Q: The target is a DUF1330 domain-containing protein from Alphaproteobacteria: MAAYLVATVTITDPAPFAEYARGIAGLAERFGGEAVVKGIVTDFVEGSGDPQERVVVTRFPDMASARGYLDSPEYGAAKAHREGAATATIRLIDAPA

The starting antibody Fv is: VH: QVQLQESGPGLVKPSETLSLTCTVSGFSVSSYALHWVRQAPGKGLEWLGVITRSGSTNYNTPFTSRLTISVDTSKNQFSLKLSSVTAADTAVYYCARRNQGKLDHWGQGTLVTVSS VL: EIVLTQSPDFQSVTPKEKVTITCRASQSIYYLLHWYQQKPDQSPKLLIKHANKLESGIPSRFSGSGSGTDFTLTINSLEAEDAATYYCQQSQSESATFGQGTKLEIK

The two are predicted to dock like this:
Amino acid sequence: MAAYLVATVTITDPAPFAEYARGIAGLAERFGGEAVVKGIVTDFVEGSGDPQERVVVTRFPDMASARGYLDSPEYGAAKAHREGAATATIRLIDAPA
Amino acid sequence: QVQLQESGPGLVKPSETLSLTCTVSGFSVSSYALHWVRQAPGKGLEWLGVITRSGSTNYNTPFTSRLTISVDTSKNQFSLKLSSVTAADTAVYYCARRNQGKLDHWGQGTLVTVSS
Amino acid sequence: EIVLTQSPDFQSVTPKEKVTITCRASQSIYYLLHWYQQKPDQSPKLLIKHANKLESGIPSRFSGSGSGTDFTLTINSLEAEDAATYYCQQSQSESATFGQGTKLEIK
């Protein structure tokens, strides 16, 4: 079993969001994370969302690794820059690797 | 309740420094980017500058040599100083909070007249 | 530098009619465009955020559209209280650049 961190993000203020992005650059890899998907939504086939909505999927070896990343002091410091700069929904999924 | 309030002298002599303070409540000055915007009588809104939550500043190009924006976290205030003023600097001065890109809360504005 | 150009500068309008105001950016600002209303002797008031999202407490006769470089504020069935000056503001950059304003007056 692996842990998948699935983030859906809409950037509302690019300058402070860039500080968040810089603060998490390379961080997930330190906890065994591997980027699976990273992109802007091309098309909303059914349902609704923001036109520039971003999806990031990161695979971790296990749930403990994913939670270690999310609970890290480095992630917390970076996350502070995201406040008032984006709206985000972040999910963890336990699934076959 | 988020609130911003400008204060300072309403009359400033030419060539002197205009100095204003914005006192905020309902949030910390260190948690948001904070802006100064002015409006000359009968004219549009003119962005002056910003101080970011990290303390860095960015000023509108015409003002880069005359404008200083600073923050005092202990008083929960941020300030504007505009040096070498002329009659062209007569305006209502607003402070405003930036949240998710928009200026969601504004002070009531204070009129500053530059006159001898 | 991002420049916002509004059109028209001034419009004399009739109550109950549909009014359209435009804002054009000198470069793409995606959806990072906001609209404000300012009545005489008042601070600006946020109407529309992120191009097309209505701010809480704003009447539904106001709407926004557009993306990239071309944006529109629409007032469906104008009311007398809507006589004001309207500004667009971009947030793609750290600056809070404003358009020059559009003044609406009732005929």
């Amino acid at each position: 079993m692996a842990a998948y961190l699935v983030a859906t993000v809409t950037i509302t203020d690019p300058a402070p969001f860039a500080e968040y992005a810089r603060g998490i650059a390379g961080l997930a890899e330190r906890f065994g994370g591997e980027a699976v998907v990273k992109g802007i939504v091309t098309d909303f086939v059914e349902g609704s969302g923001d036109p520039q909505e971003r999806v990031v999927v990161t695979r971790f070896p296990d749930m403990a690794s994913a939670r270690g990343y999310l609970d890290s002091p480095e992630y917390g410091a970076a996350k502070a820059h995201r406040e008032g700069a984006a709206t985000a929904t972040i999910r963890l999924i336990d699934a076959p690797a | 309740q988020v609130q911003l309030q400008e204060s300072g002298p309403g009359l400033v002599k030419p060539s002197e420094t205009l100095s204003l303070t914005c006192t905020v409540s309902g949030f910390s000055v260190s948690s948001y980017a904070l802006h100064w915007v002015r409006q000359a009588p009968g004219k549009g809104l003119e962005w002056l500058g910003v101080i970011t939550r990290s303390g860095s500043t960015n000023y509108n190009t015409p003002f880069t040599s005359r404008l200083t924006i600073s923050v005092d976290t202990s008083k929960n205030q941020f300030s504007l100083k505009l040096s070498s003023v002329t009659a062209a600097d007569t305006a209502v001065y607003y402070c405003a909070r930036r949240n998710q890109g928009k200026l969601d809360h504004w002070g009531q504005g204070t009129l500053v007249t530059v006159s001898s | 530098e991002i420049v916002l150009t509004q059109s028209p500068d001034f419009q004399s309008v009739t109550p109950k009619e549909k009014v359209t105001i435009t804002c054009r950016a000198s470069q793409s600002i995606y959806y990072l465009l906001h609209w404000y209303q300012q009545k005489p002797d008042q601070s600006p008031k946020l109407l529309i955020k992120h191009a097309n999202k209505l701010e809480s407490g704003i009447p539904s006769r106001f709407s926004g559209s557009g993306s990239g470089t071309d944006f529109t504020l629409t007032i469906n069935s104008l009311e007398a209280e809507d006589a004001a000056t309207y500004y667009c503001q971009q947030s793609q950059s750290e600056s809070a650049t404003f358009g020059q304003g559009t003044k609406l007056e009732i005929k």

A: All structures and outcomes here are computed predictions, with no measurements behind them.

Q: With each chain numbered sequentially, say whether light-chain Q92Y+S95P raises binding.

A: It doesn't; predicted binding falls sharply. In the starting CDR-L3, Q92 only grazes target P14, and S95 has no lasting contact. The variant cannot be placed reliably on the target. Proline may distort the loop, or tyrosine may crowd it, but their effects can't be separated. The start remains the running best.

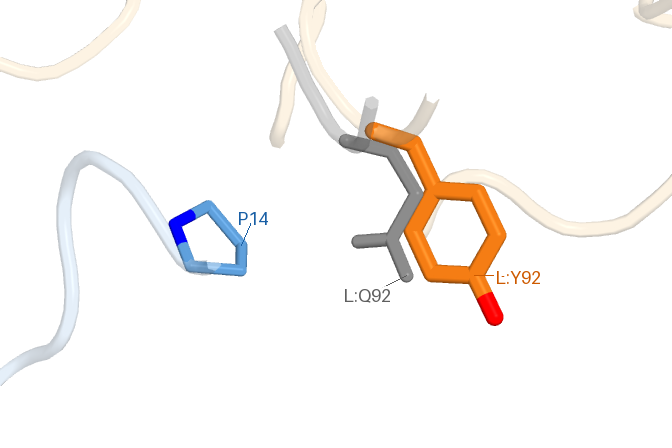
Light-chain Q92Y is overlaid on the earlier pose near target P14, with the old side chain gray, the new one orange and the target blue. These views use one predicted model apiece and draw its polar contacts as dashes; the text follows the consensus of the predictions, so the two can differ.

Q: What happens to binding with heavy-chain R53I?

A: It is predicted to improve. In CDR-H2, arginine hydrogen-bonds to the backbone of target E83, whereas isoleucine rests against target A80 and H81. A compact nonpolar side chain plausibly suits this helical surface better than a long charged one. Heavy-chain Q100 also gains hydrogen bonds to target T12 and the backbones of E83 and A86. This variant becomes the running best.

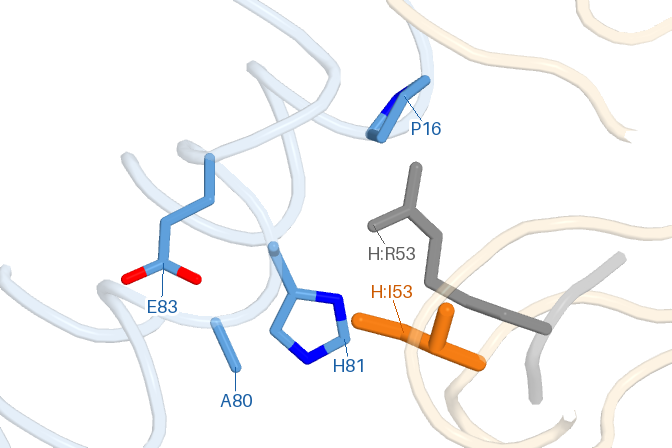
Heavy-chain R53I is shown with target P16, A80, H81 and E83.

Q: Does heavy-chain Q100H + light-chain Y31W outperform the running best?

A: Yes, it is predicted to. In CDR-H3, histidine keeps glutamine's hydrogen bond to target T12, its packing with T12 and G84, and the backbone-to-backbone bond with G84. It trades bonds to the target's E83 and A86 backbones for packing against A86, and the backbone of heavy-chain G101 now bonds to target D13. In CDR-L1, tryptophan keeps contact with target P51 but loses Q52 and the hydrogen bond to the I11 backbone. This comparison can't credit either mutation alone, and both are carried forward.

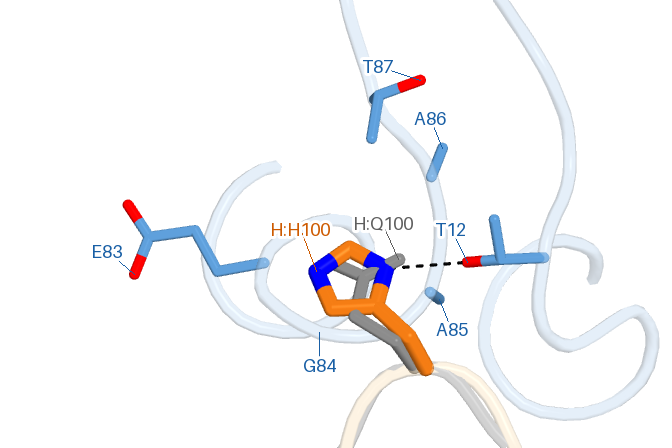
Heavy-chain Q100H is shown with target T12, E83, G84 and A86.

Q: Describe the predicted binding consequence of heavy-chain R98S.

A: Decline, and a steep one. R98 in CDR-H3 forms a salt bridge with target D13, which a short, neutral serine cannot replace. No dependable binding arrangement emerges, suggesting that this charge pair anchors the interface. Arginine stays.

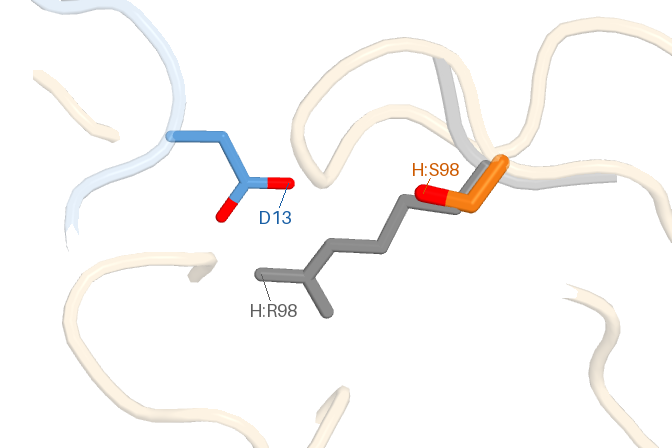
Heavy-chain R98S is overlaid on the earlier pose beside target D13.

Q: Predict the consequence of heavy-chain N99D+G101D for target engagement.

A: Much weaker engagement is expected. In the running best, heavy-chain N99 brushes target G84, and the heavy-chain G101 backbone bonds to target D13. The variant's placement is uncertain. New negative charges may repel target D13, or the loop may need glycine's flexibility. Neither mutation is kept.

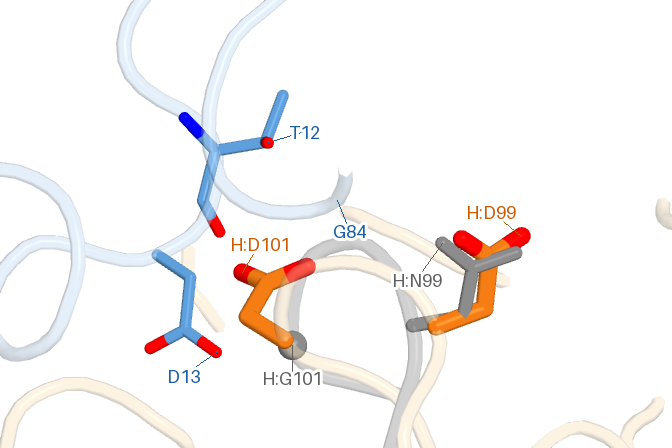
Heavy-chain N99D+G101D is overlaid on the earlier pose with target T12, D13 and G84.

Q: Is heavy-chain H100Q good or bad news for binding?

A: Bad news, by the prediction. Glutamine keeps the hydrogen bonds to target T12 and G84 and regains those to the E83 and A86 backbones, but loses packing against G84 and A86. This reversal isolates histidine's advantage, so histidine stays. The fit of its flat ring seems to matter more than extra hydrogen bonds.

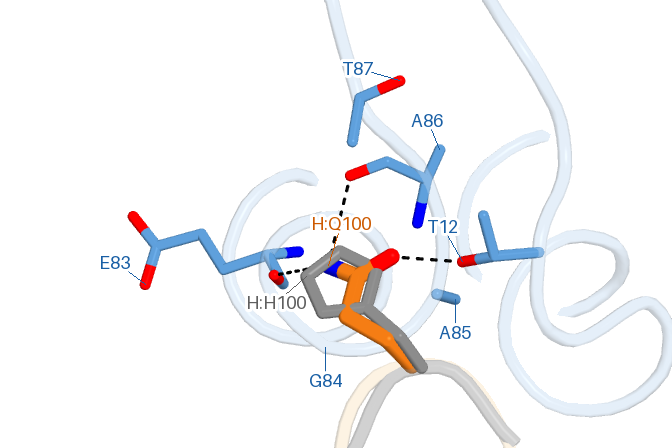
Heavy-chain H100Q is shown with target T12, E83, G84 and A86.

Q: Say whether heavy-chain I53R+G101L raises binding.

A: It doesn't; modelled binding drops greatly, and the complex is too uncertain to read. The variant removes the isoleucine lying against target A80 and H81, and adds bulk where the CDR-H3 backbone meets target D13. Arginine is already less favored at heavy-chain 53, and leucine may add crowding. Both are dropped.

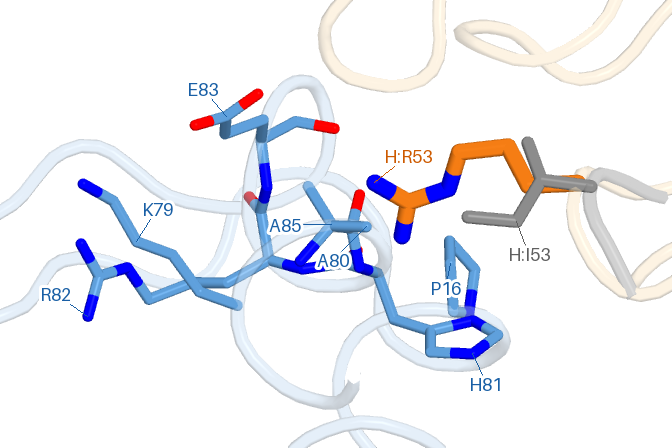
Heavy-chain I53R is overlaid on the earlier pose near target A80, H81 and E83.

Q: What happens to binding when the binder carries heavy-chain S54Y?

A: It is predicted to deteriorate badly. This CDR-H2 serine has only glancing contact with target H81. Tyrosine packs against that histidine, and light-chain Y30 gains contact with target Q52. These added contacts don't explain the loss, and serine is retained.

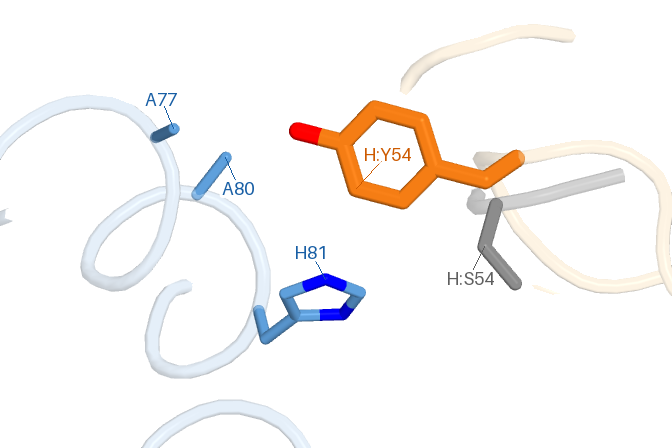
Heavy-chain S54Y is shown with target A77, A80 and H81.

Q: Does heavy-chain H100L+G101Y outperform the running best?

A: No, it is predicted to underperform by a wide margin. The original residues engage target T12, D13, G84 and A86, while the variant has no trustworthy placement. Leucine cannot make histidine's side-chain hydrogen bond, and tyrosine may not fit in glycine's space. Either could be responsible, and neither is kept.

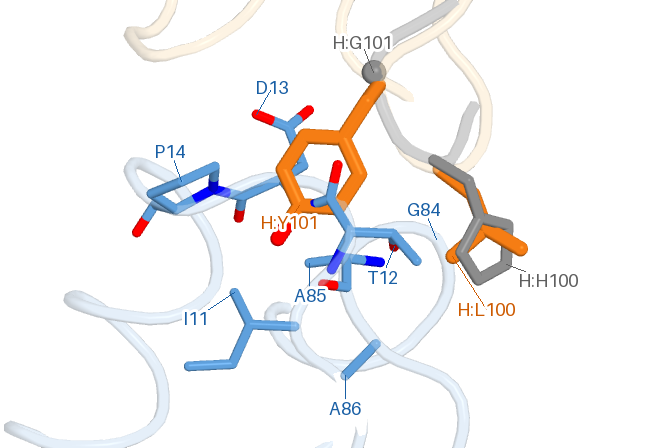
Heavy-chain H100L+G101Y is overlaid on the earlier pose with target T12, D13, G84 and A86.

Q: Give a verdict on the predicted effect of light-chain W31H+Q92F on binding.

A: Decline. Light-chain W31 leans on target P51, whereas histidine only skims target I11. At light-chain 92, phenylalanine hardly reaches target P14, just like glutamine. Heavy-chain H100 gains a hydrogen bond to the target's E83 backbone. The lost packing may outweigh that gain, though neither mutation is tested alone. The running best stands.

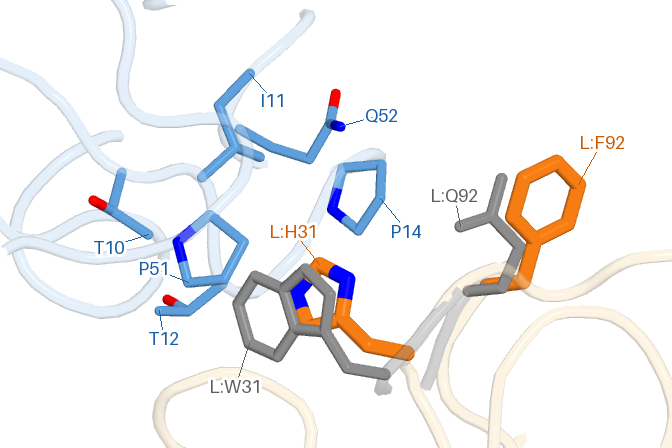
Light-chain W31H+Q92F is shown with target I11, P14, P51 and Q52.

Q: Predict how heavy-chain S54G + light-chain S91R affects engagement.

A: Far weaker engagement is expected. Heavy-chain S54 lightly touches target H81, and light-chain S91, in CDR-L3, lies just within reach of target T12, D13 and P14. The variant yields no convincing complex. Arginine may be too large there despite the nearby negative charge, or glycine may loosen CDR-H2. Both serines stay.

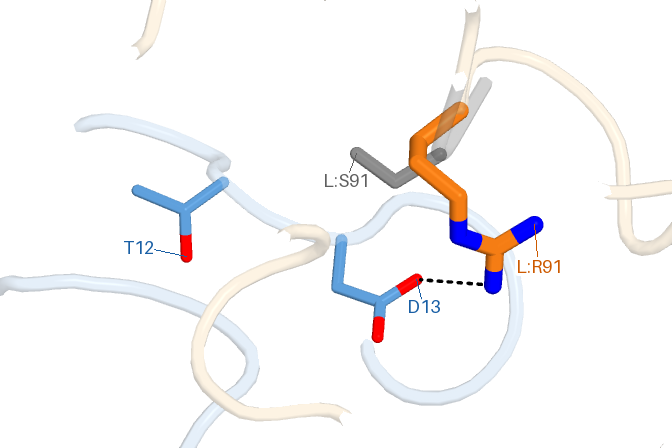
Light-chain S91R is shown with target T12 and D13.

Q: Is heavy-chain I53V+R98S good or bad news for binding?

A: Very bad news in the prediction, with no reliable placement. Valine shortens the side chain facing target A80 and H81, and serine removes the salt bridge to target D13. Heavy-chain R98S alone causes a large predicted loss, so this says little about valine. Neither is carried forward.

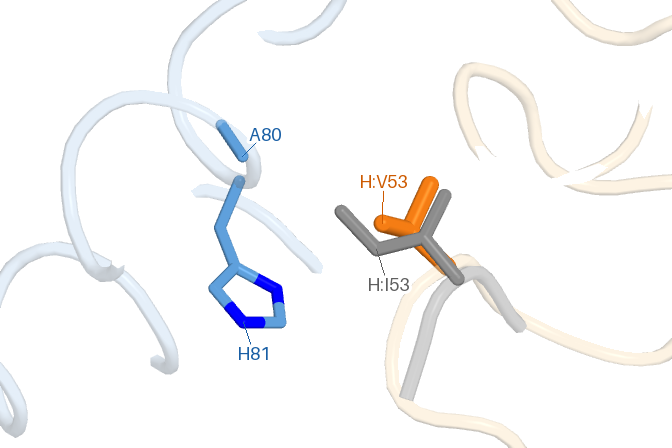
Heavy-chain I53V is overlaid on the earlier pose beside target A80 and H81.

Q: Say whether heavy-chain G101H raises binding.

A: It doesn't; computed binding is far lower. Glycine's backbone hydrogen-bonds to target D13, and replacing this residue alone leaves the binding geometry unresolved. That close approach probably leaves little room for a side chain, or needs a backbone shape that favors glycine. Either reading fits the variants with aspartate, leucine or tyrosine here. Glycine stays.

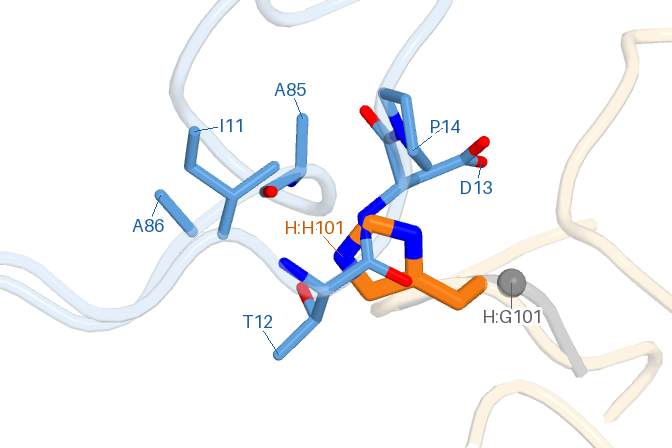
Heavy-chain G101H is overlaid on the earlier pose near target T12, D13 and P14.

Q: What happens to binding with heavy-chain G101H + light-chain Q92R?

A: It is predicted to deteriorate severely, again without a credible complex. Arginine replaces a glutamine that scarcely meets target P14, and it doesn't make up for losing the glycine beside target D13. Its own effect can't be judged, and the running best is unchanged.

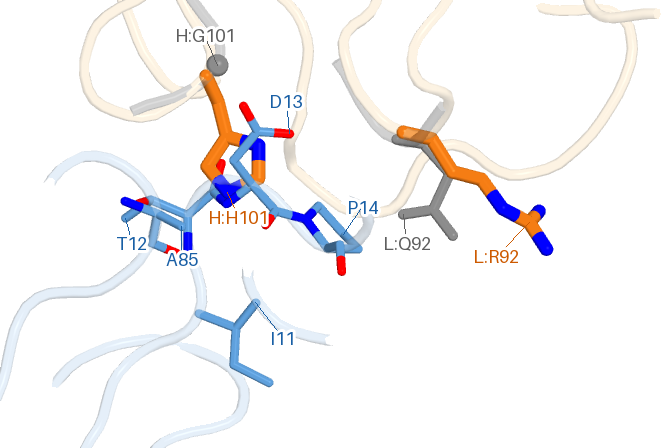
Heavy-chain G101H + light-chain Q92R is overlaid on the earlier pose with target T12, D13 and P14.

Q: Does heavy-chain H100N outperform the running best?

A: No, its predicted performance is far poorer. Asparagine keeps the hydrogen bonds and packing with target T12 and G84, but loses contact with A86. Like the glutamine result, this suggests that histidine's ring covers a surface that amides don't, although so small a change in contacts doesn't fully explain so large a drop. Histidine is retained.

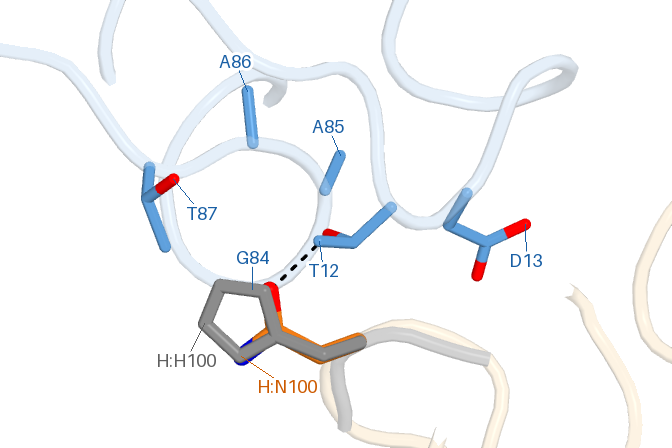
Heavy-chain H100N is shown with target T12, G84 and A86.

Q: Describe the predicted binding consequence of light-chain W31Y+L32F.

A: Improvement. Tyrosine gives up tryptophan's contact with target P51, but restores the hydrogen bond to the I11 backbone and packing with Q52. Next to it in CDR-L1, phenylalanine keeps leucine's contacts with target T12 and P14 and also reaches I11. In CDR-L2, light-chain H50 gains a hydrogen bond to the target's T12 backbone, and light-chain K53 regains the starting design's salt bridge with target D50. The hydroxyl and the broader ring may together seat the light chain better, but their shares are unknown. Both join the running best.

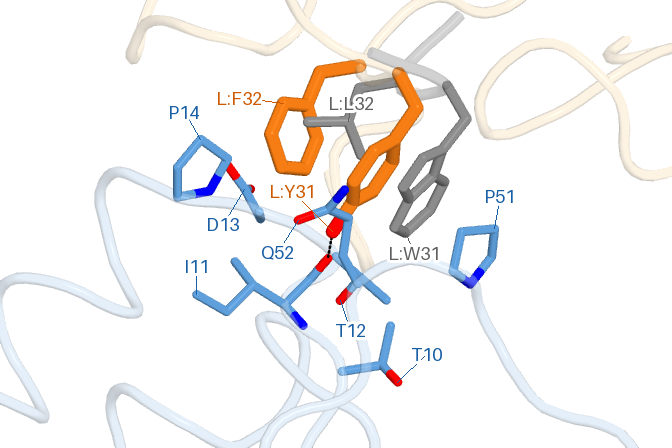
Light-chain W31Y+L32F is shown with target I11, T12, P14, P51 and Q52.

Q: Predict the consequence of heavy-chain I53K+H100Q for engagement.

A: Weaker engagement is expected. Lysine exchanges isoleucine's packing against target A80 and H81 for hydrogen bonds to the A80 and E83 backbones. Glutamine still lies against target T12 and G84 and keeps the G84 backbone bond, but lacks the T12 hydrogen bond and A86 packing. Light-chain K53 gains a hydrogen bond to target Q52. Polar contacts again seem a poor trade for packing, though heavy-chain H100Q is unfavorable alone, so lysine's part is unclear. Neither is kept.

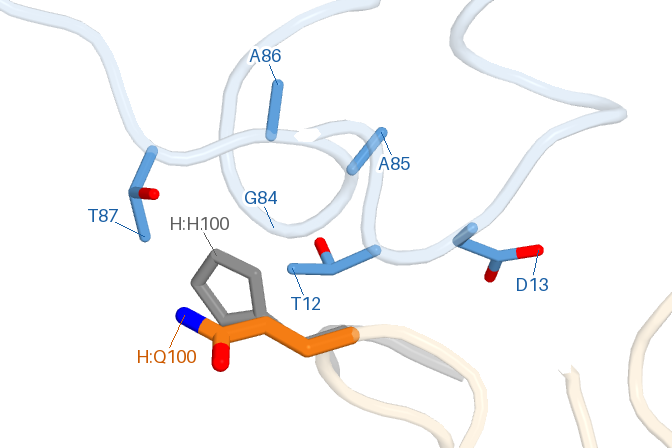
Heavy-chain H100Q is shown with target T12, D13, G84 and A86.

Q: Which design is best overall?

A: The one that differs from the start by heavy-chain R53I+Q100H and light-chain L32F, with light-chain 31 back at tyrosine. It is predicted to bind far better than the start, with moderate confidence in the modelled interface.

Its sequence is: VH: QVQLQESGPGLVKPSETLSLTCTVSGFSVSSYALHWVRQAPGKGLEWLGVITISGSTNYNTPFTSRLTISVDTSKNQFSLKLSSVTAADTAVYYCARRNHGKLDHWGQGTLVTVSS VL: EIVLTQSPDFQSVTPKEKVTITCRASQSIYYFLHWYQQKPDQSPKLLIKHANKLESGIPSRFSGSGSGTDFTLTINSLEAEDAATYYCQQSQSESATFGQGTKLEIK

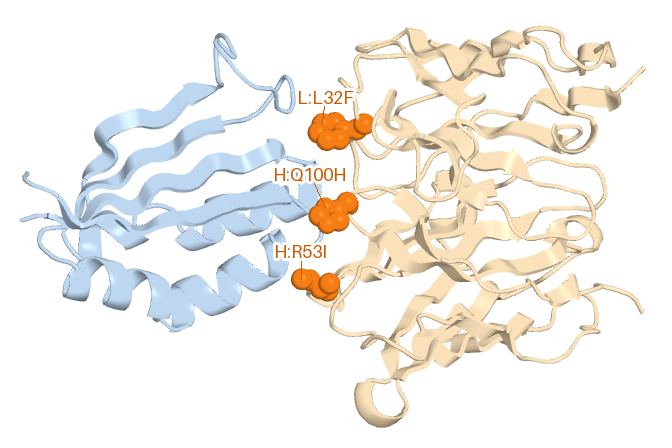
The whole final complex shows the target in pale blue, the binder in pale orange and the side chains that differ from the start as orange spheres.

Q: What does this target want from a binder?

A: The predictions favor a CDR-H3 that grips target T12 and D13 together with G84 and A86. That means arginine at heavy-chain 98 for the salt bridge, histidine at 100 for both packing and hydrogen bonding, and glycine at 101 for a close backbone approach. Nonpolar isoleucine at heavy-chain 53 covers the target's helix at A80 and H81.

On the light chain, they favor the aromatic pair Y31 and F32 against target I11, T12, P14 and Q52. Light-chain H50 supports them at target T12, and light-chain K53 supplies a positive charge for target D50.

They disfavor removing the charge at heavy-chain 98, replacing the glycine at 101, or putting an amide at 100 or tyrosine at 54. Variants with larger residues at light-chain 91 or 92 also fare poorly, though always alongside other mutations. An added hydrogen bond or packing contact is not by itself a sign of better predicted binding.